The target was a bacterial 6-carboxy-5,6,7,8-tetrahydropterin synthase.

Target sequence: MILVRKYSFQAARKLTKIAPDHICANLHGHTFHITIRIEGPINKKNDFVMDFYDIDKIFNKSVFNLLDHKYLNDIKGLESPTTENLAKWIWNKLVKKLPILKEVNVFENDVYGCVYKGD

Starting nanobody, numbered sequentially along its chain: EVQLVESGGGLVQPGGSLRLSCTTSTSISSLLAVGWYRQAPGKQRELVASINFIGLPYYADSMKGRFTISRDNARNTVFLEMNNLTTEDTAVYYCNAELASSSGTLNEYWGQGTQVTVSS

Modelled complex:
């Protein structure tokens, strides 16, 4: 059974390894849309795969509280805060606390984004 | 603020077993995660296993089911049971804990380490 949980946060960033005249080379704000996918059996005691309250506690304390309303470039590991690096950073913050994590999706202000499944 | 004391390391022959203990100064259920890292000479510290605040374990892929992490909340103790040990498991093993602060920071705490040596 796969659980899907969606989050969003707002943060500022600039991309530092692209052409200086590219629009993203300037400081800009985004709403980042995060989807996580968790896979496991239904627990026979409560009929859940995992309680969403516990998933939210892990995500909020490991990811949301560190990123929301922040400048991403100042965060260790996000000095080059591409969608790809953000997805990896989020995965690495979650996986040891959320062992049934299978996927992290990061979408920006349009319909495209990044999907990371660990390496 | 969180103190971690490891024990149970030592010398063991290949194929043998050891049980490491980590006692925490704070209730384990108040910690976001408690886990074990190891560092062999000349290598970087690597995650071995972790157990979160609700008792879900995580294992690094290289452990291949030989190691089991567990906890005793009443004794504020996390265990690493290591079976079928090889010389490649020789390292200093460190306990690690994560505590989310009320200010929104995520703090890490480390023990002093316990030596595990696998040799004939």
């Amino acid at each position: 059974m796969i659980l899907v949980r969606k989050y969003s946060f707002q943060a500022a960033r600039k991309l530092t390894k692209i052409a200086p005249d590219h629009i993203c080379a300037n400081l800009h704000g985004h709403t980042f849309h995060i989807t996580i996918r968790i896979e496991g059996p239904i627990n026979k005691k409560n009929d859940f795969v995992m309680d969403f309250y516990d998933i939210d506690k892990i995500f909020n304390k490991s990811v949301f509280n560190l990123l929301d309303h922040k400048y991403l470039n100042d965060i260790k590991g996000l000095e080059s805060p591409t969608t790809e690096n953000l997805a990896k950073w989020i995965w690495n913050k979650l996986v040891k606390k959320l062992p049934i994590l299978k996927e992290v999706n990061v979408f920006e202000n349009d319909v495209y984004g990044c999907v990371y499944k660990g390496d | 603020e969180v103190q971690l004391v490891e024990s149970g390391g030592g010398l063991v022959q290949p194929g043998g077993s050891l049980r490491l203990s980590c006692t925490t100064s704070t209730s384990i259920s108040s910690l976001l995660a408690v886990g074990w890292y190891r560092q062999a000479p000349g290598k970087q510290r690597e995650l071995v296993a972790s157990i979160n605040f609700i008792g879900l374990p995580y294992y690094a892929d290289s452990m291949k089911g030989r190691f089991t992490i567990s906890r005793d909340n009443a004794r504020n103790t996390v265990f690493l049971e290591m079976n079928n040990l090889t010389t490649e498991d020789t390292a200093v093993y460190y306990c690690n804990a994560e505590l989310a602060s009320s200010s929104g920071t995520l703090n890490e705490y480390w023990g002093q380490g316990t030596q595990v040596t696998v040799s004939s």

None of these binders was made or tested, so every structure and binding effect is a computed prediction.

## Step 1: Tyr58 and Leu106

The binder's Tyr58 was mutated to Asp and its Leu106 to Ala. Tyr58, in the CDR2 loop, lay against the target's Val95, Lys96 and Pro99, while Leu106, in CDR3, rested on the target's Leu66.

The variant was predicted to bind far worse than the starting design, which remained the reference, the best design so far. It could not be placed on the target with confidence. Both mutations shortened side chains and probably removed packing surface, but their effects could not be separated.

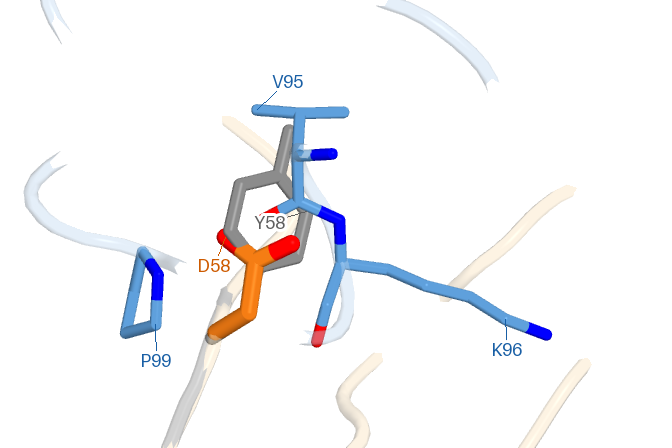
Tyr58 to Asp, laid onto the earlier pose, with the old side chain gray, the new one orange and the target's Val95, Lys96 and Pro99 blue. Throughout, dashed lines are the polar contacts of just the one model drawn; some don't hold up in repeat predictions, and the text doesn't count them.

## Step 2: Asn52 and Leu106

Asn52 to Leu was paired with Leu106 to Tyr. In CDR2, Asn52 lay against the target's Lys97 and hydrogen-bonded to its backbone; Leu106 touched the target's Leu66.

Predicted binding was far worse, and no reliable pose emerged. Leucine is close to asparagine in size, but its side chain cannot hydrogen-bond, a plausible cost. The bulkier tyrosine may also have contributed.

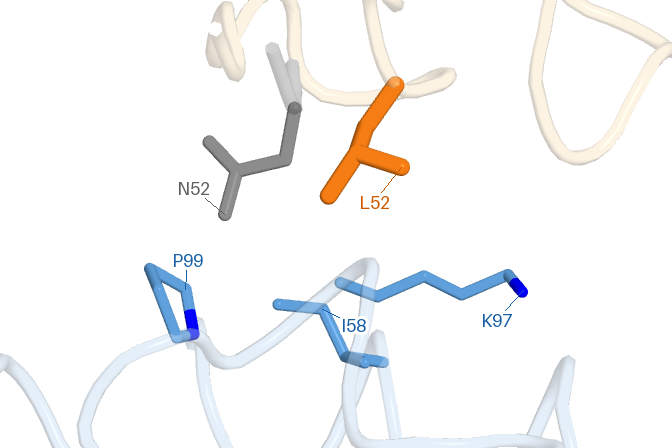
Asn52 to Leu, with the target's Ile58, Lys97 and Pro99.

## Step 3: Ile54 and Leu106

Next came Ile54 to Val and Leu106 to Arg. Ile54, in CDR2, contacted the target's Asp54, and Leu106 its Leu66.

This pair too was predicted to bind far worse, leaving no trustworthy contacts to inspect. Valine offered less packing surface, and arginine brought positive charge toward a lysine-rich site. Either could have been responsible.

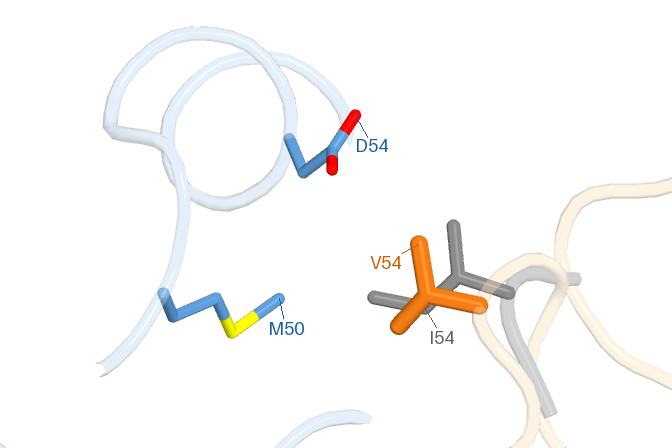
Ile54 to Val, beside the target's Met50 and Asp54.

## Step 4: Ser50 and Pro57

Two CDR2 mutations were combined, Ser50 to Gly and Pro57 to Gly. Ser50 sat against the target's Lys96, whereas Pro57 only grazed its Pro99.

The result was predicted to bind far worse than the reference, with its placement uncertain. Glycine gives a backbone unusual freedom, so adding two may have loosened the shape that presented CDR2 to the target.

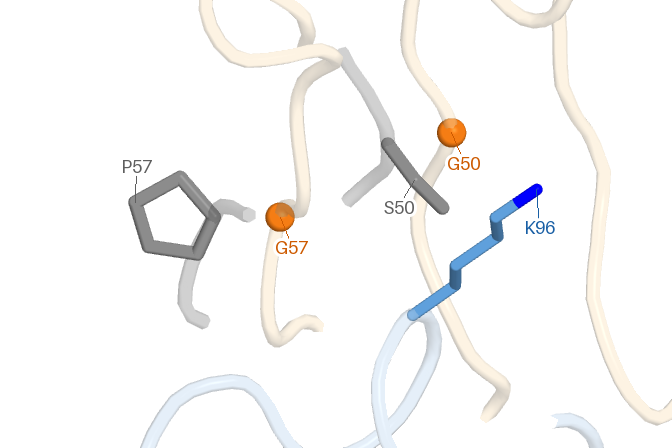
Ser50 to Gly and Pro57 to Gly, with the target's Lys96.

## Step 5: Tyr58

The single mutation Tyr58 to Lys replaced the ring that covered the target's Val95, Lys96 and Pro99.

This alone made predicted binding far worse, and no dependable pose was found. A thin, flexible chain probably could not reproduce the ring's broad contact, and its positive charge may have been unwelcome beside Lys96.

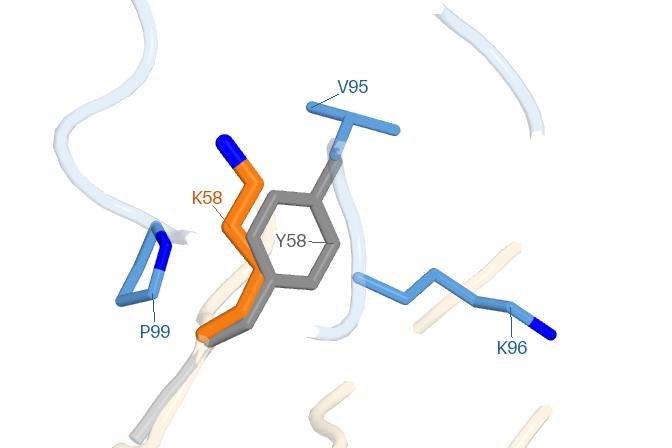
Tyr58 to Lys, with the target's Val95, Lys96 and Pro99.

## Step 6: Pro57

Pro57 to Val altered the CDR2 residue that brushed the target's Pro99.

The variant was predicted to bind about as well as the reference and was not carried forward. Valine made the same faint contact, suggesting that proline's rigid ring was not essential here.

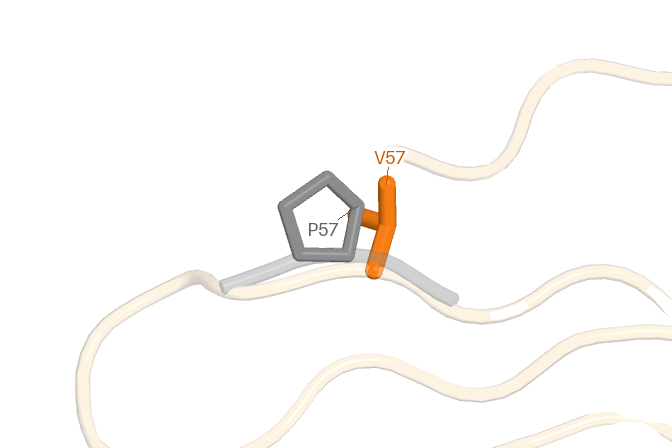
Pro57 to Val, with no target residue near enough to be drawn.

## Step 7: Leu32

In CDR1, Leu32 was mutated to Ile. The leucine lay against the target's Lys61 and Lys97.

The isoleucine variant was predicted to bind far worse and had no convincing pose. The two residues are isomers, but isoleucine branches closer to the backbone, which may have spoiled the fit or altered the loop. A chemically conservative mutation can still be a large change in shape.

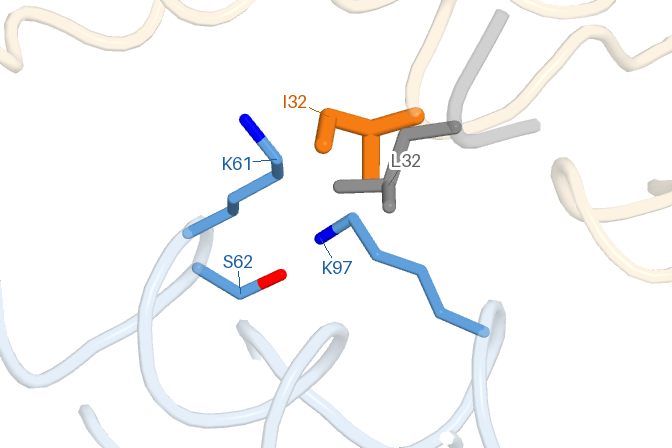
Leu32 to Ile, near the target's Lys61, Ser62 and Lys97.

## Step 8: Ala33 and Ala100

Ala33 to Leu in CDR1 came with Ala100 to Gly in CDR3. Ala33 touched the target's Lys97, and Ala100 its Lys61.

This design was predicted to bind better and became the reference, carrying both mutations forward. Leu33 reached the target's Lys96 as well as Lys97, while Gly100 hardly met Lys61. The binder's Ser101 gained hydrogen bonds from its backbone to the target's Asn65 and to the backbone of Lys61, and Leu32 gained contact with the target's Ile58. In exchange, the binder's Leu56 left the target's Met50, and the target's Lys96 lost a hydrogen bond with the binder's Asn96 and packing with its Glu98.

Leucine probably suited the hydrocarbon stems of the lysines, and glycine may have let CDR3 settle against the target's helix. Neither mutation was tried alone, so the credit belonged to the pair.

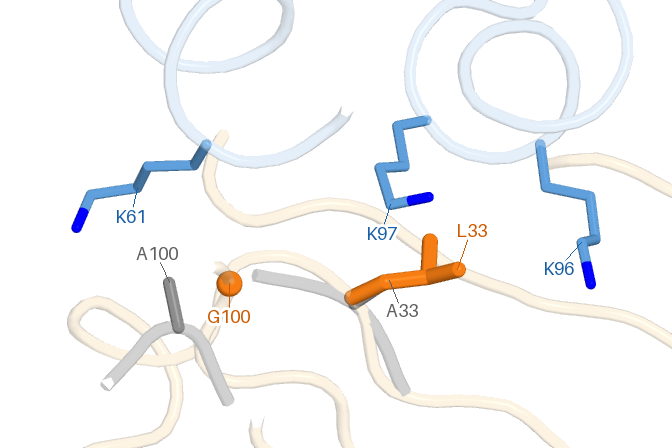
Ala33 to Leu and Ala100 to Gly, with the target's Lys61, Lys96 and Lys97.

## Step 9: Leu106

The next mutation was Leu106 to Glu. In the new reference, this leucine only skimmed the target's Lys61, Leu66 and Lys93.

Binding was predicted to be better, and Glu106 joined the reference. It packed against the target's Leu66 and formed a salt bridge with Lys93. Glutamate apparently served two purposes, its methylene groups supplying contact and its carboxylate pairing with a positive charge. The earlier Ala, Tyr and Arg could not offer that pairing, although each had come with a second mutation.

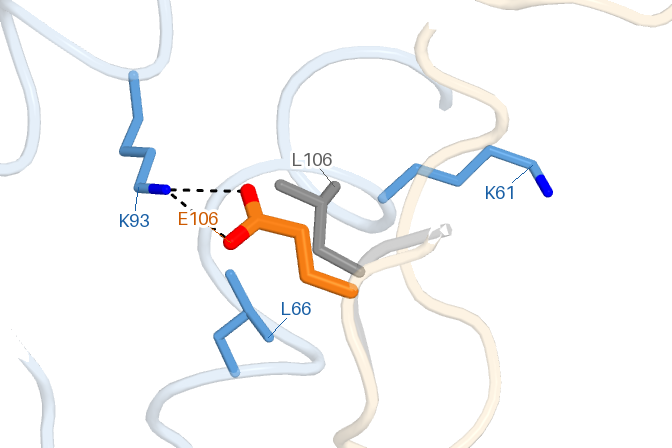
Leu106 to Glu, with the target's Lys61, Leu66 and Lys93.

## Step 10: Gly104

Gly104 to Ile changed a CDR3 residue whose backbone hydrogen-bonded to the backbone of the target's Asn65.

The variant was predicted to bind worse, so glycine stayed. Ile104 made no consistent contact with the target. Glycine can adopt backbone angles that a branched residue resists, and the hydrogen bond may have depended on them.

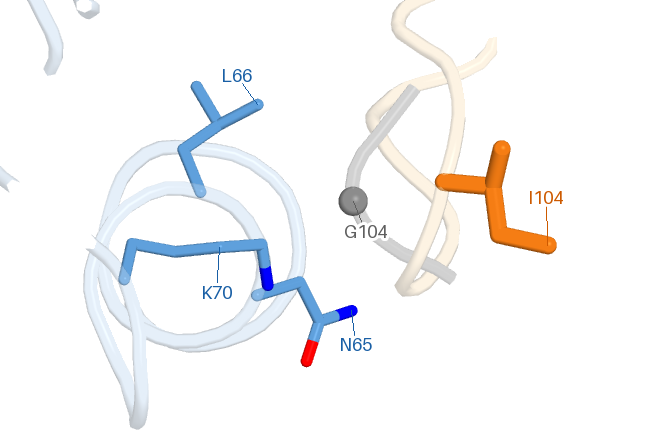
Gly104 to Ile, near the target's Asn65, Leu66 and Lys70.

## Step 11: Tyr58 and Gly100

Tyr58 to Arg was combined with Gly100 to Ala, a return to the starting residue. Tyr58 still covered the target's Val95, Lys96 and Pro99, and Gly100 lightly touched its Lys61.

The pair was predicted to bind far worse. Arg58 kept contact with Lys96 and Pro99 but lost Val95, and Ala100 only grazed Lys61. The whole binder shifted: its Phe53 gained the target's Lys61, and its Ile54 gained the target's Ile58, which Leu32 lost. The framework residues Tyr37 and Leu47 gave up their hydrogen bond and packing, respectively, with the target's Lys96. Losing the ring was a likely cause, given step 5, but the alanine could have shared the blame.

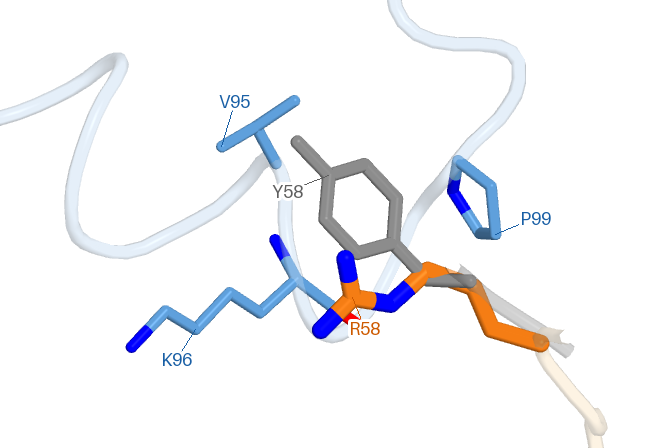
Tyr58 to Arg, with the target's Val95, Lys96 and Pro99.

## Step 12: Leu32 and Asn52

Leu32 to Trp accompanied Asn52 to Gln. Leu32 contacted the target's Ile58, Lys61 and Lys97, and Asn52 held Lys97 through packing and a hydrogen bond to its backbone.

Far worse binding was predicted, with no credible placement. Tryptophan may have been the wrong shape for the leucine's space, and glutamine's extra methylene may have carried its amide past the hydrogen-bond partner.

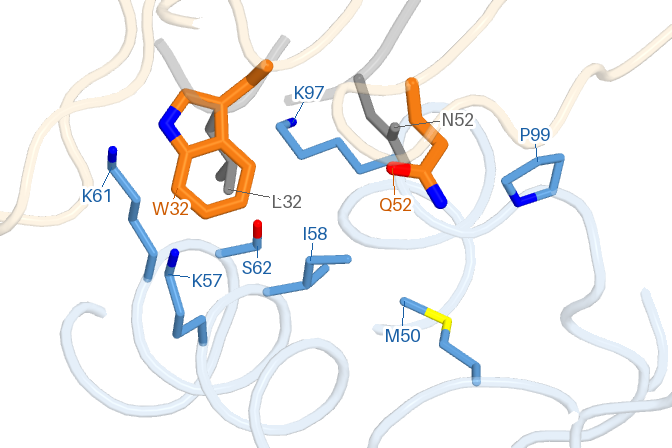
Leu32 to Trp and Asn52 to Gln, among target residues including Ile58, Lys61 and Lys97.

## Step 13: Leu32 and Pro57

This step joined Leu32 to Gln with Pro57 to Tyr. Leu32 sat among the target's Ile58, Lys61 and Lys97, while Pro57 just reached its Pro99.

The variant was predicted to bind far worse, and its pose was unresolved. Since position 57 had tolerated valine and position 32 had not tolerated even isoleucine, suspicion fell on the polar glutamine. A large tyrosine at 57 could nevertheless have carried its own cost.

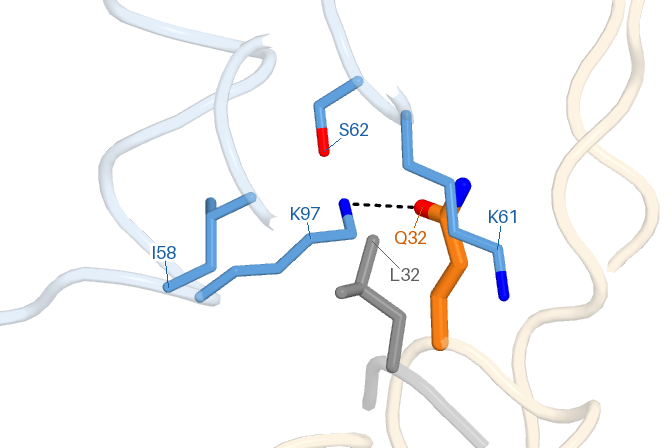
Leu32 to Gln, with the target's Ile58, Lys61, Ser62 and Lys97.

## Step 14: Ser50 and Tyr58

Ser50 to Tyr was tried with Tyr58 to Glu. By now Ser50 made only glancing contact with the target's Lys96, while Tyr58 lay across Val95, Lys96 and Pro99.

Together they were predicted to bind far worse, and the contacts could not be read reliably. Tyrosine may have crowded position 50, and glutamate lacked the ring at 58. A nearby lysine was evidently no guarantee that a design with an added acid would benefit.

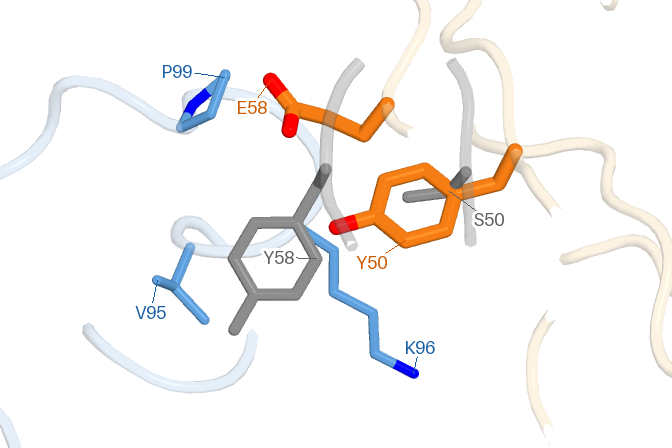
Tyr58 to Glu and Ser50 to Tyr, with the target's Val95, Lys96 and Pro99.

## Step 15: Leu56 and Ser102

Leu56 to Met in CDR2 was paired with Ser102 to Glu in CDR3. Leu56 rested on the target's Pro99, and Ser102 scarcely reached its Asn65.

The design was predicted to bind better, and both mutations entered the reference. Met56 contacted the target's Met50, Pro99 and Ile100, and Glu102 formed a salt bridge with its Lys61. The longer, flexible methionine seemed to fit the hydrophobic loop residues, while glutamate answered another lysine. Either or both could have produced the gain.

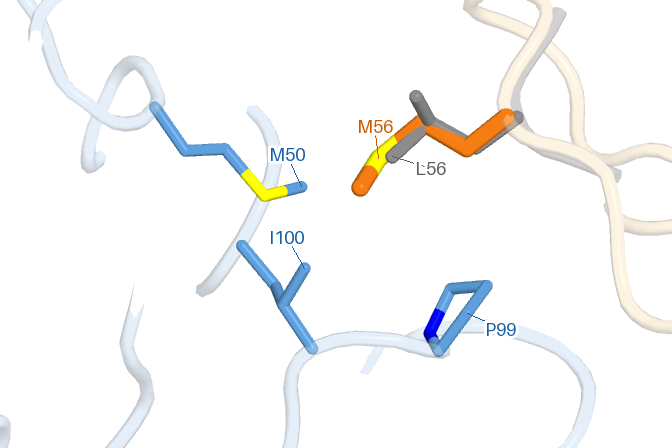
Leu56 to Met, with the target's Met50, Pro99 and Ile100.

## Step 16: Tyr58

Tyr58 to Ile put an aliphatic side chain in place of the ring on the target's Val95, Lys96 and Pro99.

Predicted binding was worse, and tyrosine was retained. The new isoleucine merely brushed Lys96, and the binder's Leu32 traded contact with the target's Ile58 for Lys57. Hydrophobic character alone appeared insufficient, so the reach and flat face of tyrosine probably mattered.

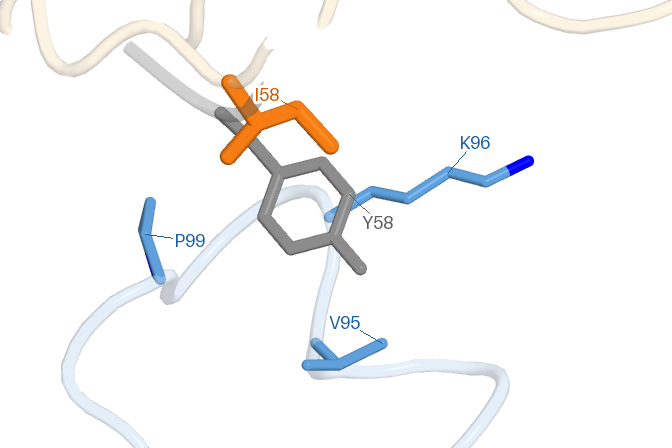
Tyr58 to Ile, with the target's Val95, Lys96 and Pro99.

## What the predictions favored

The best design came from step 15 and was predicted to bind far better than the start, with a confidently modelled interface. It carried Ala33 to Leu, Leu56 to Met, Ala100 to Gly, Ser102 to Glu and Leu106 to Glu.

Final sequence: EVQLVESGGGLVQPGGSLRLSCTTSTSISSLLLVGWYRQAPGKQRELVASINFIGMPYYADSMKGRFTISRDNARNTVFLEMNNLTTEDTAVYYCNAELGSESGTENEYWGQGTQVTVSS

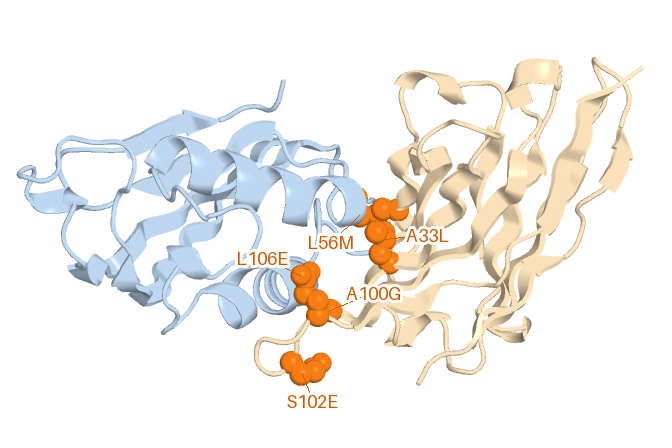
The final complex, with the target pale blue, the binder pale orange and the side chains that differ from the start as orange spheres.

The predictions favored a binder that used both parts of the target's lysines, the hydrocarbon stem and the charged tip. Leucines at binder positions 32 and 33 together packed against the target's Ile58, Lys61, Lys96 and Lys97. Glutamates at 98, 102 and 106 paired with the target's Lys97, Lys61 and Lys93, respectively.

In CDR2, they favored tyrosine at 58 over the target's Val95, Lys96 and Pro99, a long hydrophobic side chain at 56, and a short amide at 52 for the backbone of the target's Lys97. In CDR3, the favored designs had glycines at 100 and 104, with backbone hydrogen bonds to the target's Lys61 and Asn65. The preferences at 33, 52, 56, 100 and 102 rested on paired mutations, and the binder's Tyr37, Leu47 and Phe53 made contacts but were never varied.

The clearest things to avoid, by these predictions, were replacing the binder's Tyr58 with a charged or aliphatic residue, reshaping Leu32, and putting a branched side chain at 104.